Q: The target is a phasin domain-containing protein.

Target sequence: MRKQKEDVKQQAVESINESIEIGIEAQEKLEEMWQQGIEDSFEAAQSGLRQVRSAAASLGAGMPWAAALQPATDVYYGLQEKNLESARSAAKAAFGVYRKSFAAPVRKMMRERSSRLAEKVGA

Starting minibinder: SDDLKARLISAAKTVIEISKKVEDDDDDDDDDEIKALAAESLEELLSFGRPLYEQDDDDDEEIEELLDSIEEAIERLRR

This is the structural model for those sequences.
Amino acid sequence: MRKQKEDVKQQAVESINESIEIGIEAQEKLEEMWQQGIEDSFEAAQSGLRQVRSAAASLGAGMPWAAALQPATDVYYGLQEKNLESARSAAKAAFGVYRKSFAAPVRKMMRERSSRLAEKVGA
Amino acid sequence: SDDLKARLISAAKTVIEISKKVEDDDDDDDDDEIKALAAESLEELLSFGRPLYEQDDDDDEEIEELLDSIEEAIERLRR
């Protein structure tokens, strides 16, 4: 009875420790998926903005009186492109801070709890 | 990936099963710590697994039953 109780506790700790490692892998995978989603969203937006700018330039080239508007149009699209690139950079930086300052320490804490329990039960 | 999803499912089922065995023999201080860590592990599997399961965009009844079992096990372990 005592030996069977000790075997169950050892089995439980081993199963929980394996589960914690699998959970950590899932968390890291989700972070990678979220990072890729951020990049894909901005790529789509930046590509769309470039297509709109190109179409506007083509339309303007076909209208003789549009030449006077070209400087204002260039400023407008240039600002939009700069703002979108700034937003992309900020989103990447904010997610990087989340991963480094919150997600990674949480994973470290779970590994430490798991290790302490394994030593306590297995020793 | 699909391998990670299968491993998450297997890990959750294993922790649920073993936590029931620990509950049956709860005269030990270590049992409380084991139960607490099991509940935390299951909560992480639930939180991080749910987006991955839902990524497949289906109504998999086995997954829904698993998620319910995880929630019930957490509640039982934290009682």

A: However plausible they seem, the structures and binding effects described here are predicted, not measured.

Q: What does K21L+S41I+Q55D do?

A: Binder S41, in helix 2, hydrogen-bonds to target S19, while K21 in helix 1 and Q55 in a loop only graze the target. The predicted loss is large, so the starting design remains the baseline. No reliable binding mode emerges. Isoleucine may crowd a spot suited to a small polar group, though the other changes could contribute.

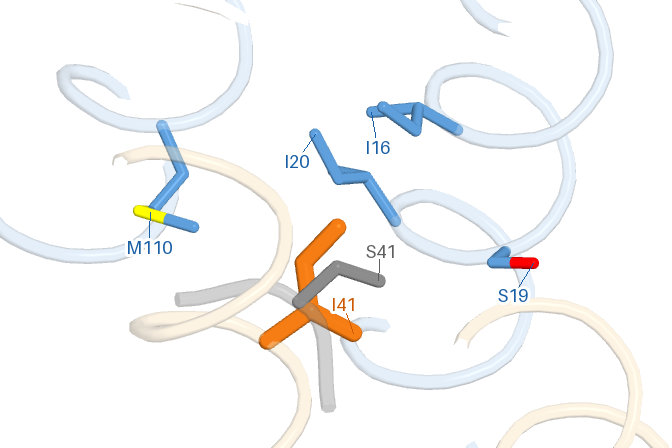
S41I is shown near target I16, S19, I20 and M110, with the old side chain gray, the new one orange and target residues blue. The close-ups each come from a single predicted structure, whose polar contacts are dashed; only those that persist from model to model count as bonds in the text.

Q: What about E40D+E44F, in helix 2?

A: Binder E40 brushes target M110 and R113, and binder E44 rests on M110. The pair is expected to enhance affinity and becomes the baseline. D40 forms a salt bridge with target R113, while F44 spreads over target G23, I24, V106, R107 and M110. A ring probably suits this largely nonpolar patch better than a carboxylate, but either change could supply the gain.

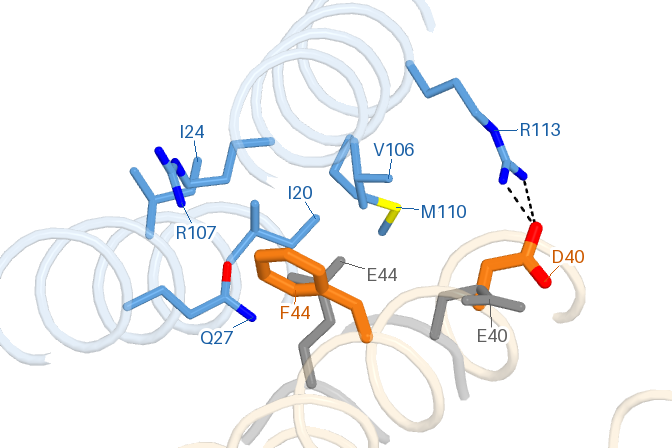
E44F and E40D are shown with target I24, V106, R107, M110 and R113.

Q: And I18S+F48Q?

A: I18 in helix 1 touches target Q11 and A12; F48 in helix 2 lies against target Q27 and L30. This candidate is expected to be a stronger binder, and both changes carry forward. S18 keeps target A12 and hydrogen-bonds to S15, while Q48 retains target Q27. Polar side chains may better match these partly polar surroundings.

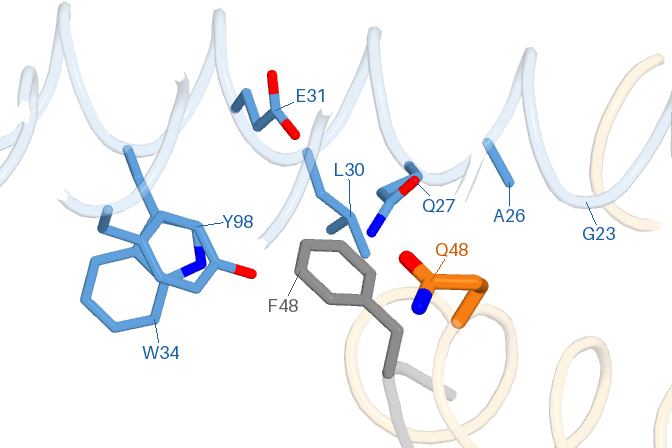
F48Q is shown beside target A26, Q27 and L30.

Q: How does R7I+S18M, in helix 1, fare?

A: Binder R7 touches target I22 and pairs with E25, and binder S18 has its hydrogen bond to target S15. The changes are expected to reduce affinity sharply and are dropped. I7 still reaches target I22, and M18 meets target A12 and S15, but the salt bridge and hydrogen bond are gone, which likely explains the result.

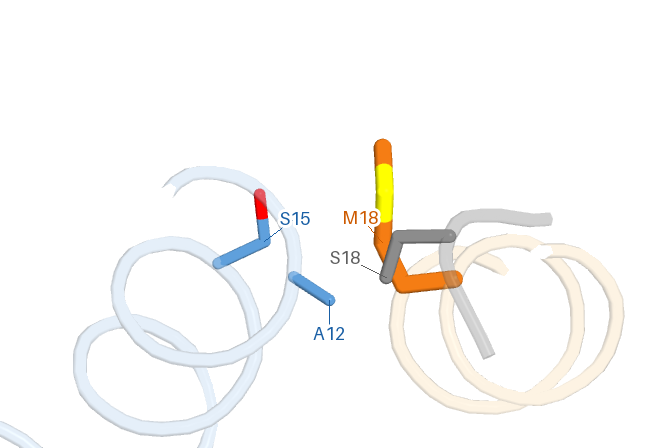
S18M is shown with target A12 and S15.

Q: What happens with L8N+E33Y+I34R?

A: L8 in helix 1 sits against target I22 and A26. In helix 2, E33 pairs with target K120, and I34 contacts target K9, V13 and L117. A large predicted loss leaves the baseline in place. The complex cannot be placed with confidence, possibly because two hydrophobic contacts turn polar, a salt bridge disappears and arginine lands near positive target K9.

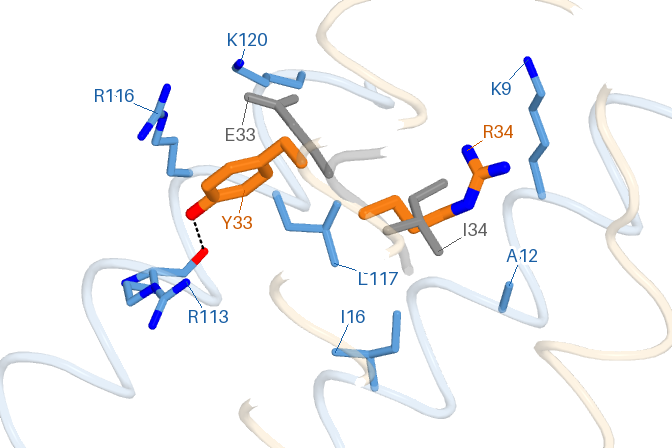
I34R and E33Y are shown near target K9, L117 and K120.

Q: And V15A+D40V?

A: V15 in helix 1 contacts target S15 and I16, while D40 pairs with target R113. This candidate is expected to be a weaker binder and is set aside. Both new residues only skim the target, suggesting that alanine is too short and valine lacks the needed charge.

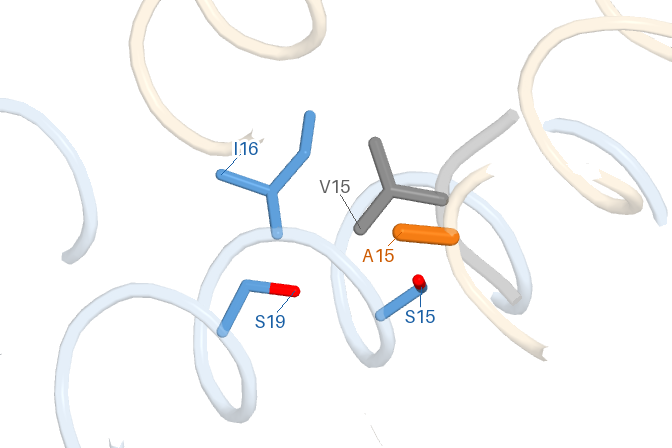
V15A is shown with target S15, I16 and S19.

Q: What comes of K21E+D28E+D40N?

A: Binder K21 grazes target V8 and Q11, loop residue D28 pairs with target K9, and D40 with target R113. The result is a predicted loss, so the baseline holds. E21 meets target V8, E28 switches to target K5, and N40 scarcely reaches R113. As with valine, losing the charge at binder position 40 is a plausible cause, though neither candidate isolates it.

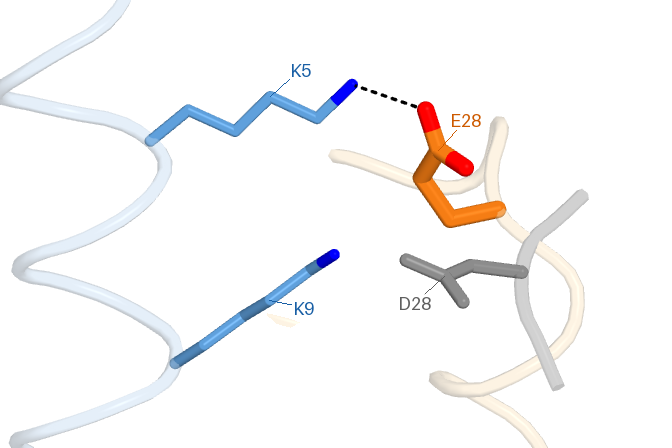
D28E is shown with target K5 and K9.

Q: How about L8I+Q48Y?

A: Binder L8 touches target I22 and A26, and Q48 touches target Q27. Predicted affinity is about the same, and neither change is kept. I8 gives up target A26, whereas Y48 covers target A26, Q27 and L30 and hydrogen-bonds to Q27. The effects may offset each other.

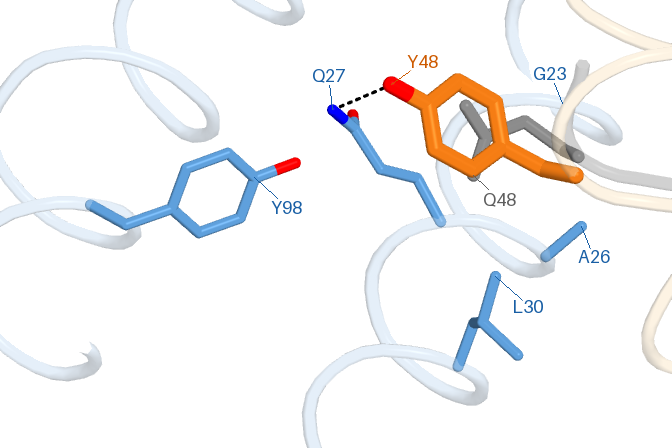
Q48Y is shown beside target A26, Q27 and L30.

Q: What does S1T+E33S do?

A: S1, at the binder's tip, lightly brushes target K29, and E33 forms a salt bridge with target K120. No real shift in affinity is expected, so the baseline stays. T1 makes no lasting contact, and S33 hydrogen-bonds to target K120, perhaps standing in for the charge pair.

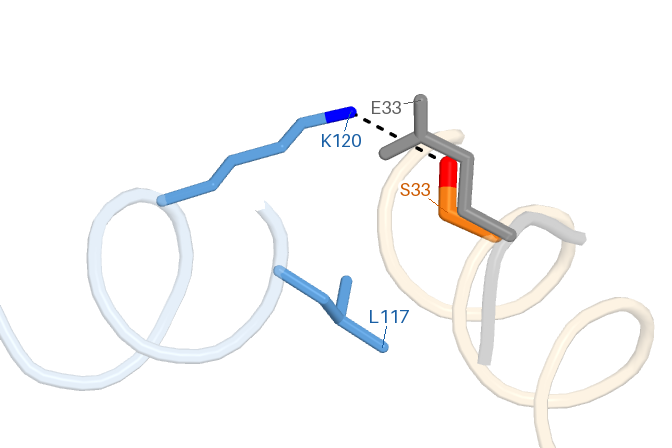
E33S is shown with target L117 and K120.

Q: And K13R+A38Q+Q55W?

A: K13 in helix 1 has no stable target contact, A38 in helix 2 touches target I16, and Q55 grazes target M33. A predicted gain makes this the baseline. Q38 still rests on target I16, while R13 and W55 have no steady partners. Elsewhere, the backbone of binder A11 regains a hydrogen bond to target S19 and binder L45 meets target I22, but other contacts fade. The contacts do not clearly explain the gain.

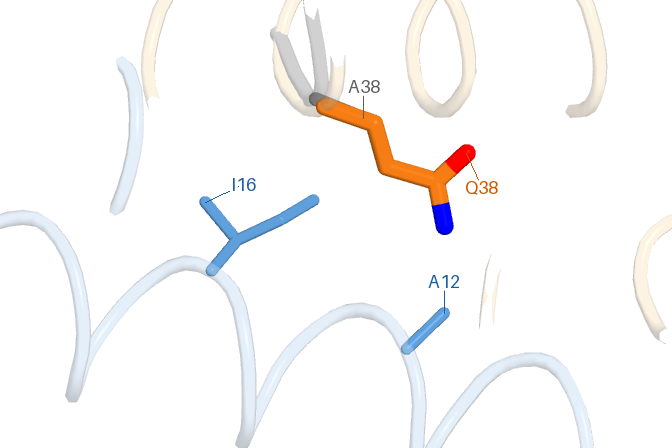
A38Q is shown with target A12 and I16.

Q: What about L4V+D28M?

A: L4 in helix 1 lies against target E25 and A26, and D28 pairs with target K9. The candidate is expected to bind about as well as the baseline and is not adopted. V4 keeps only target A26, while M28 lies along target V8 and K9, where packing may compensate for the salt bridge.

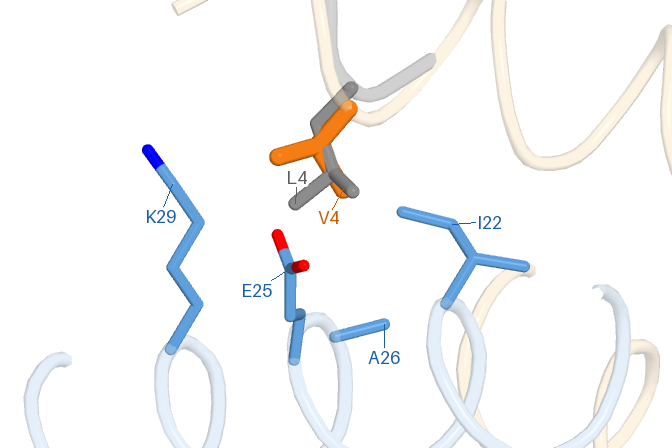
L4V is shown near target I22, E25, A26 and K29.

Q: How does A11K+I34L+F44L compare?

A: A11 in helix 1 sits close against target S19, I34 touches target K9 and L117, and F44 covers target G23, I24, Q27 and M110. This is expected to be a much weaker binder and is discarded. K11 gains a salt bridge to target E18, and L34 contacts target A12 and L117, but L44 reaches only target I20 and G23. Reduced coverage of the nonpolar patch may outweigh the new charge pair.

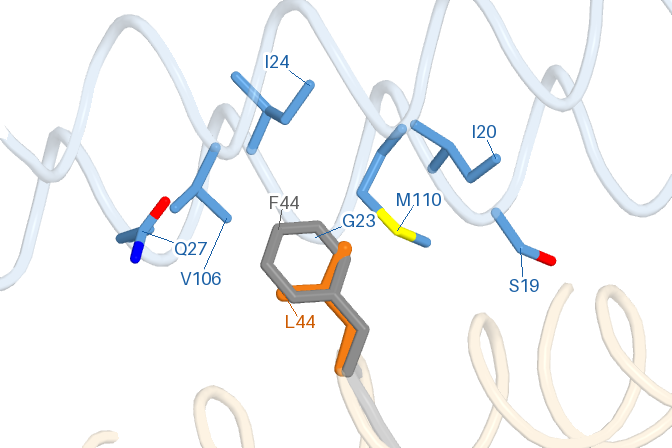
F44L is shown among target I20, G23, I24, Q27 and M110.

Q: And R7G+V15F+F44L?

A: Binder R7 holds target I22 and E25, V15 touches target S15, and F44 covers the same patch. The combination is expected to reduce affinity greatly, leaving the baseline unchanged. There is no dependable bound arrangement to inspect. Glycine removes a salt bridge and may loosen the helix, F15 may be too bulky, and position 44 again loses its ring.

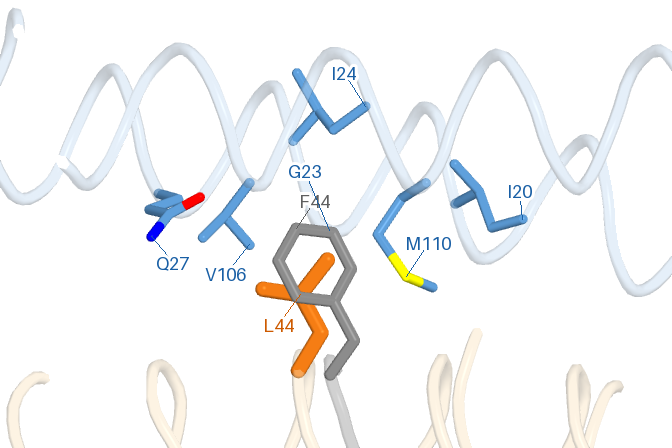
F44L is shown with target I20, I24, V106 and M110.

Q: What happens with E33L+F44Y?

A: Binder E33 now leans on target L117, and F44 on target G23, I24, Q27 and M110. Predicted affinity is essentially level, so neither change carries forward. L33 touches target K120. Y44 keeps target G23, I24 and M110 and hydrogen-bonds to Q27, suggesting that a similar ring can do the same job.

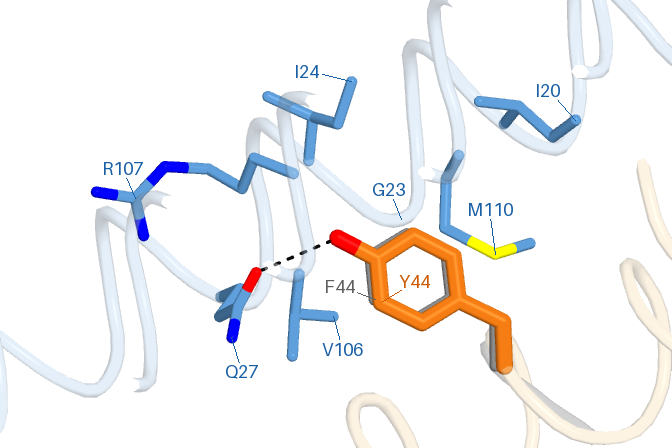
F44Y is shown with target G23, I24, Q27 and M110.

Q: How about R13Q+F44I+L45Y?

A: Binder R13 has no regular target partner, F44 occupies its patch, and neighboring L45 contacts target S19 and I22. The predicted loss is large, and the baseline stands. The binding mode is uncertain. Isoleucine may replace the flat ring poorly, and tyrosine may not fit the space that L45 fills.

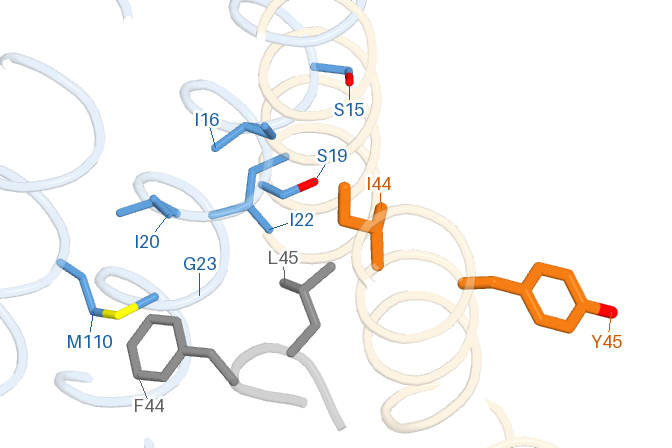
L45Y and F44I are overlaid on the baseline's pose near target S19, I22, G23 and M110.

Q: What does L4Y+T14I+F44W do?

A: Binder L4 touches target E25 and A26, T14 in helix 1 grazes target S15, and F44 lies across target I24 and M110. The candidate is expected to be a far weaker binder and is not kept. Yet Y4 meets target A26 and L30, I14 meets target S15 and E18, and W44 covers a wider patch. Binder L8, V15 and L45 each lose contact, so the added bulk may disturb the fit nearby.

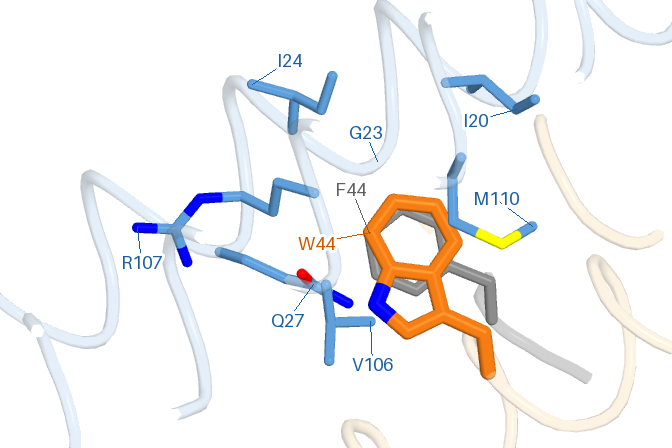
F44W is shown among target I20, I24, V106, R107 and M110.

Q: And A11I+V22Y+Q38N?

A: Binder A11 sits on target S19, loop residue V22 brushes target V8 and A12, and Q38 touches target I16. Affinity is expected to stay much the same, and the baseline is retained. I11 reaches target E18, S19 and I22, Y22 meets target A12, and N38 keeps target I16. These sites seem tolerant, with no evident reward for extra contact.

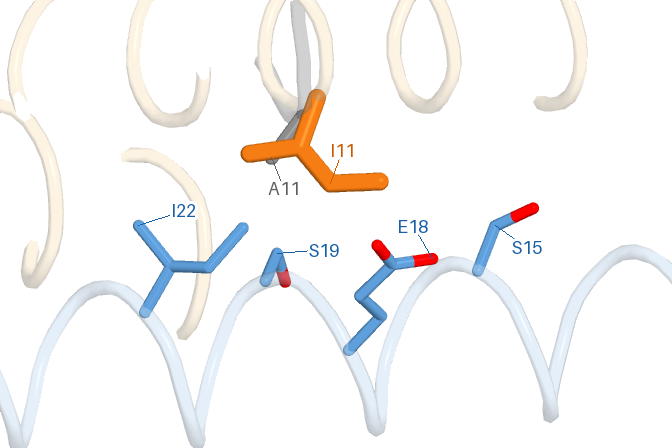
A11I is shown with target S15, E18, S19 and I22.

Q: Which design is best overall?

A: The one combining E40D+E44F, I18S+F48Q and K13R+A38Q+Q55W. It is expected to be a much stronger binder than the start, with a confidently predicted interface.

Its sequence: SDDLKARLISAARTVIESSKKVEDDDDDDDDDEIKALQADSLEFLLSQGRPLYEWDDDDDEEIEELLDSIEEAIERLRR

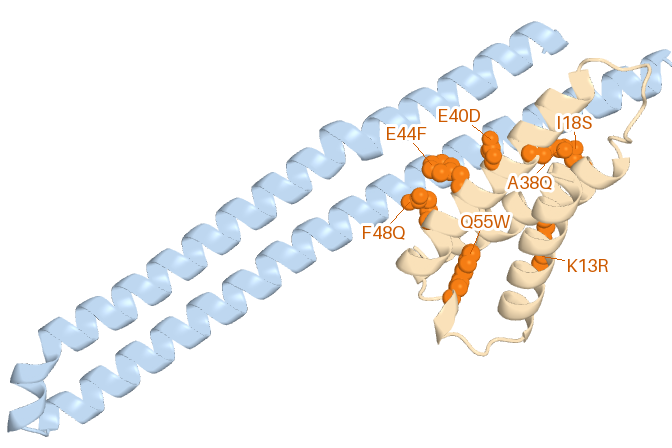
The final complex is shown with the target pale blue, the binder pale orange and side chains that differ from the start as orange spheres.

Q: What does this target want from a binder?

A: The predictions favor two helices with a largely hydrophobic face: binder L4, L8, L45, P51 and L52 along the target stretch from S19 to M33, and binder I34 and L37 against target L117. At binder position 44 they favor phenylalanine or tyrosine over target G23, I24 and M110. Around this core, they favor binder R7 opposite target E25, D40 opposite target R113, and small polar serines at 18 and 41. Binder positions 28, 33, 38 and 48 appear more flexible.

They disfavor leucine, isoleucine or tryptophan at binder position 44, removing the charges at 7 or 40, polar residues at 8 and 34, and added bulk at 15, 41 or 45. Each of these comes bundled with other changes, so its individual cost remains an inference.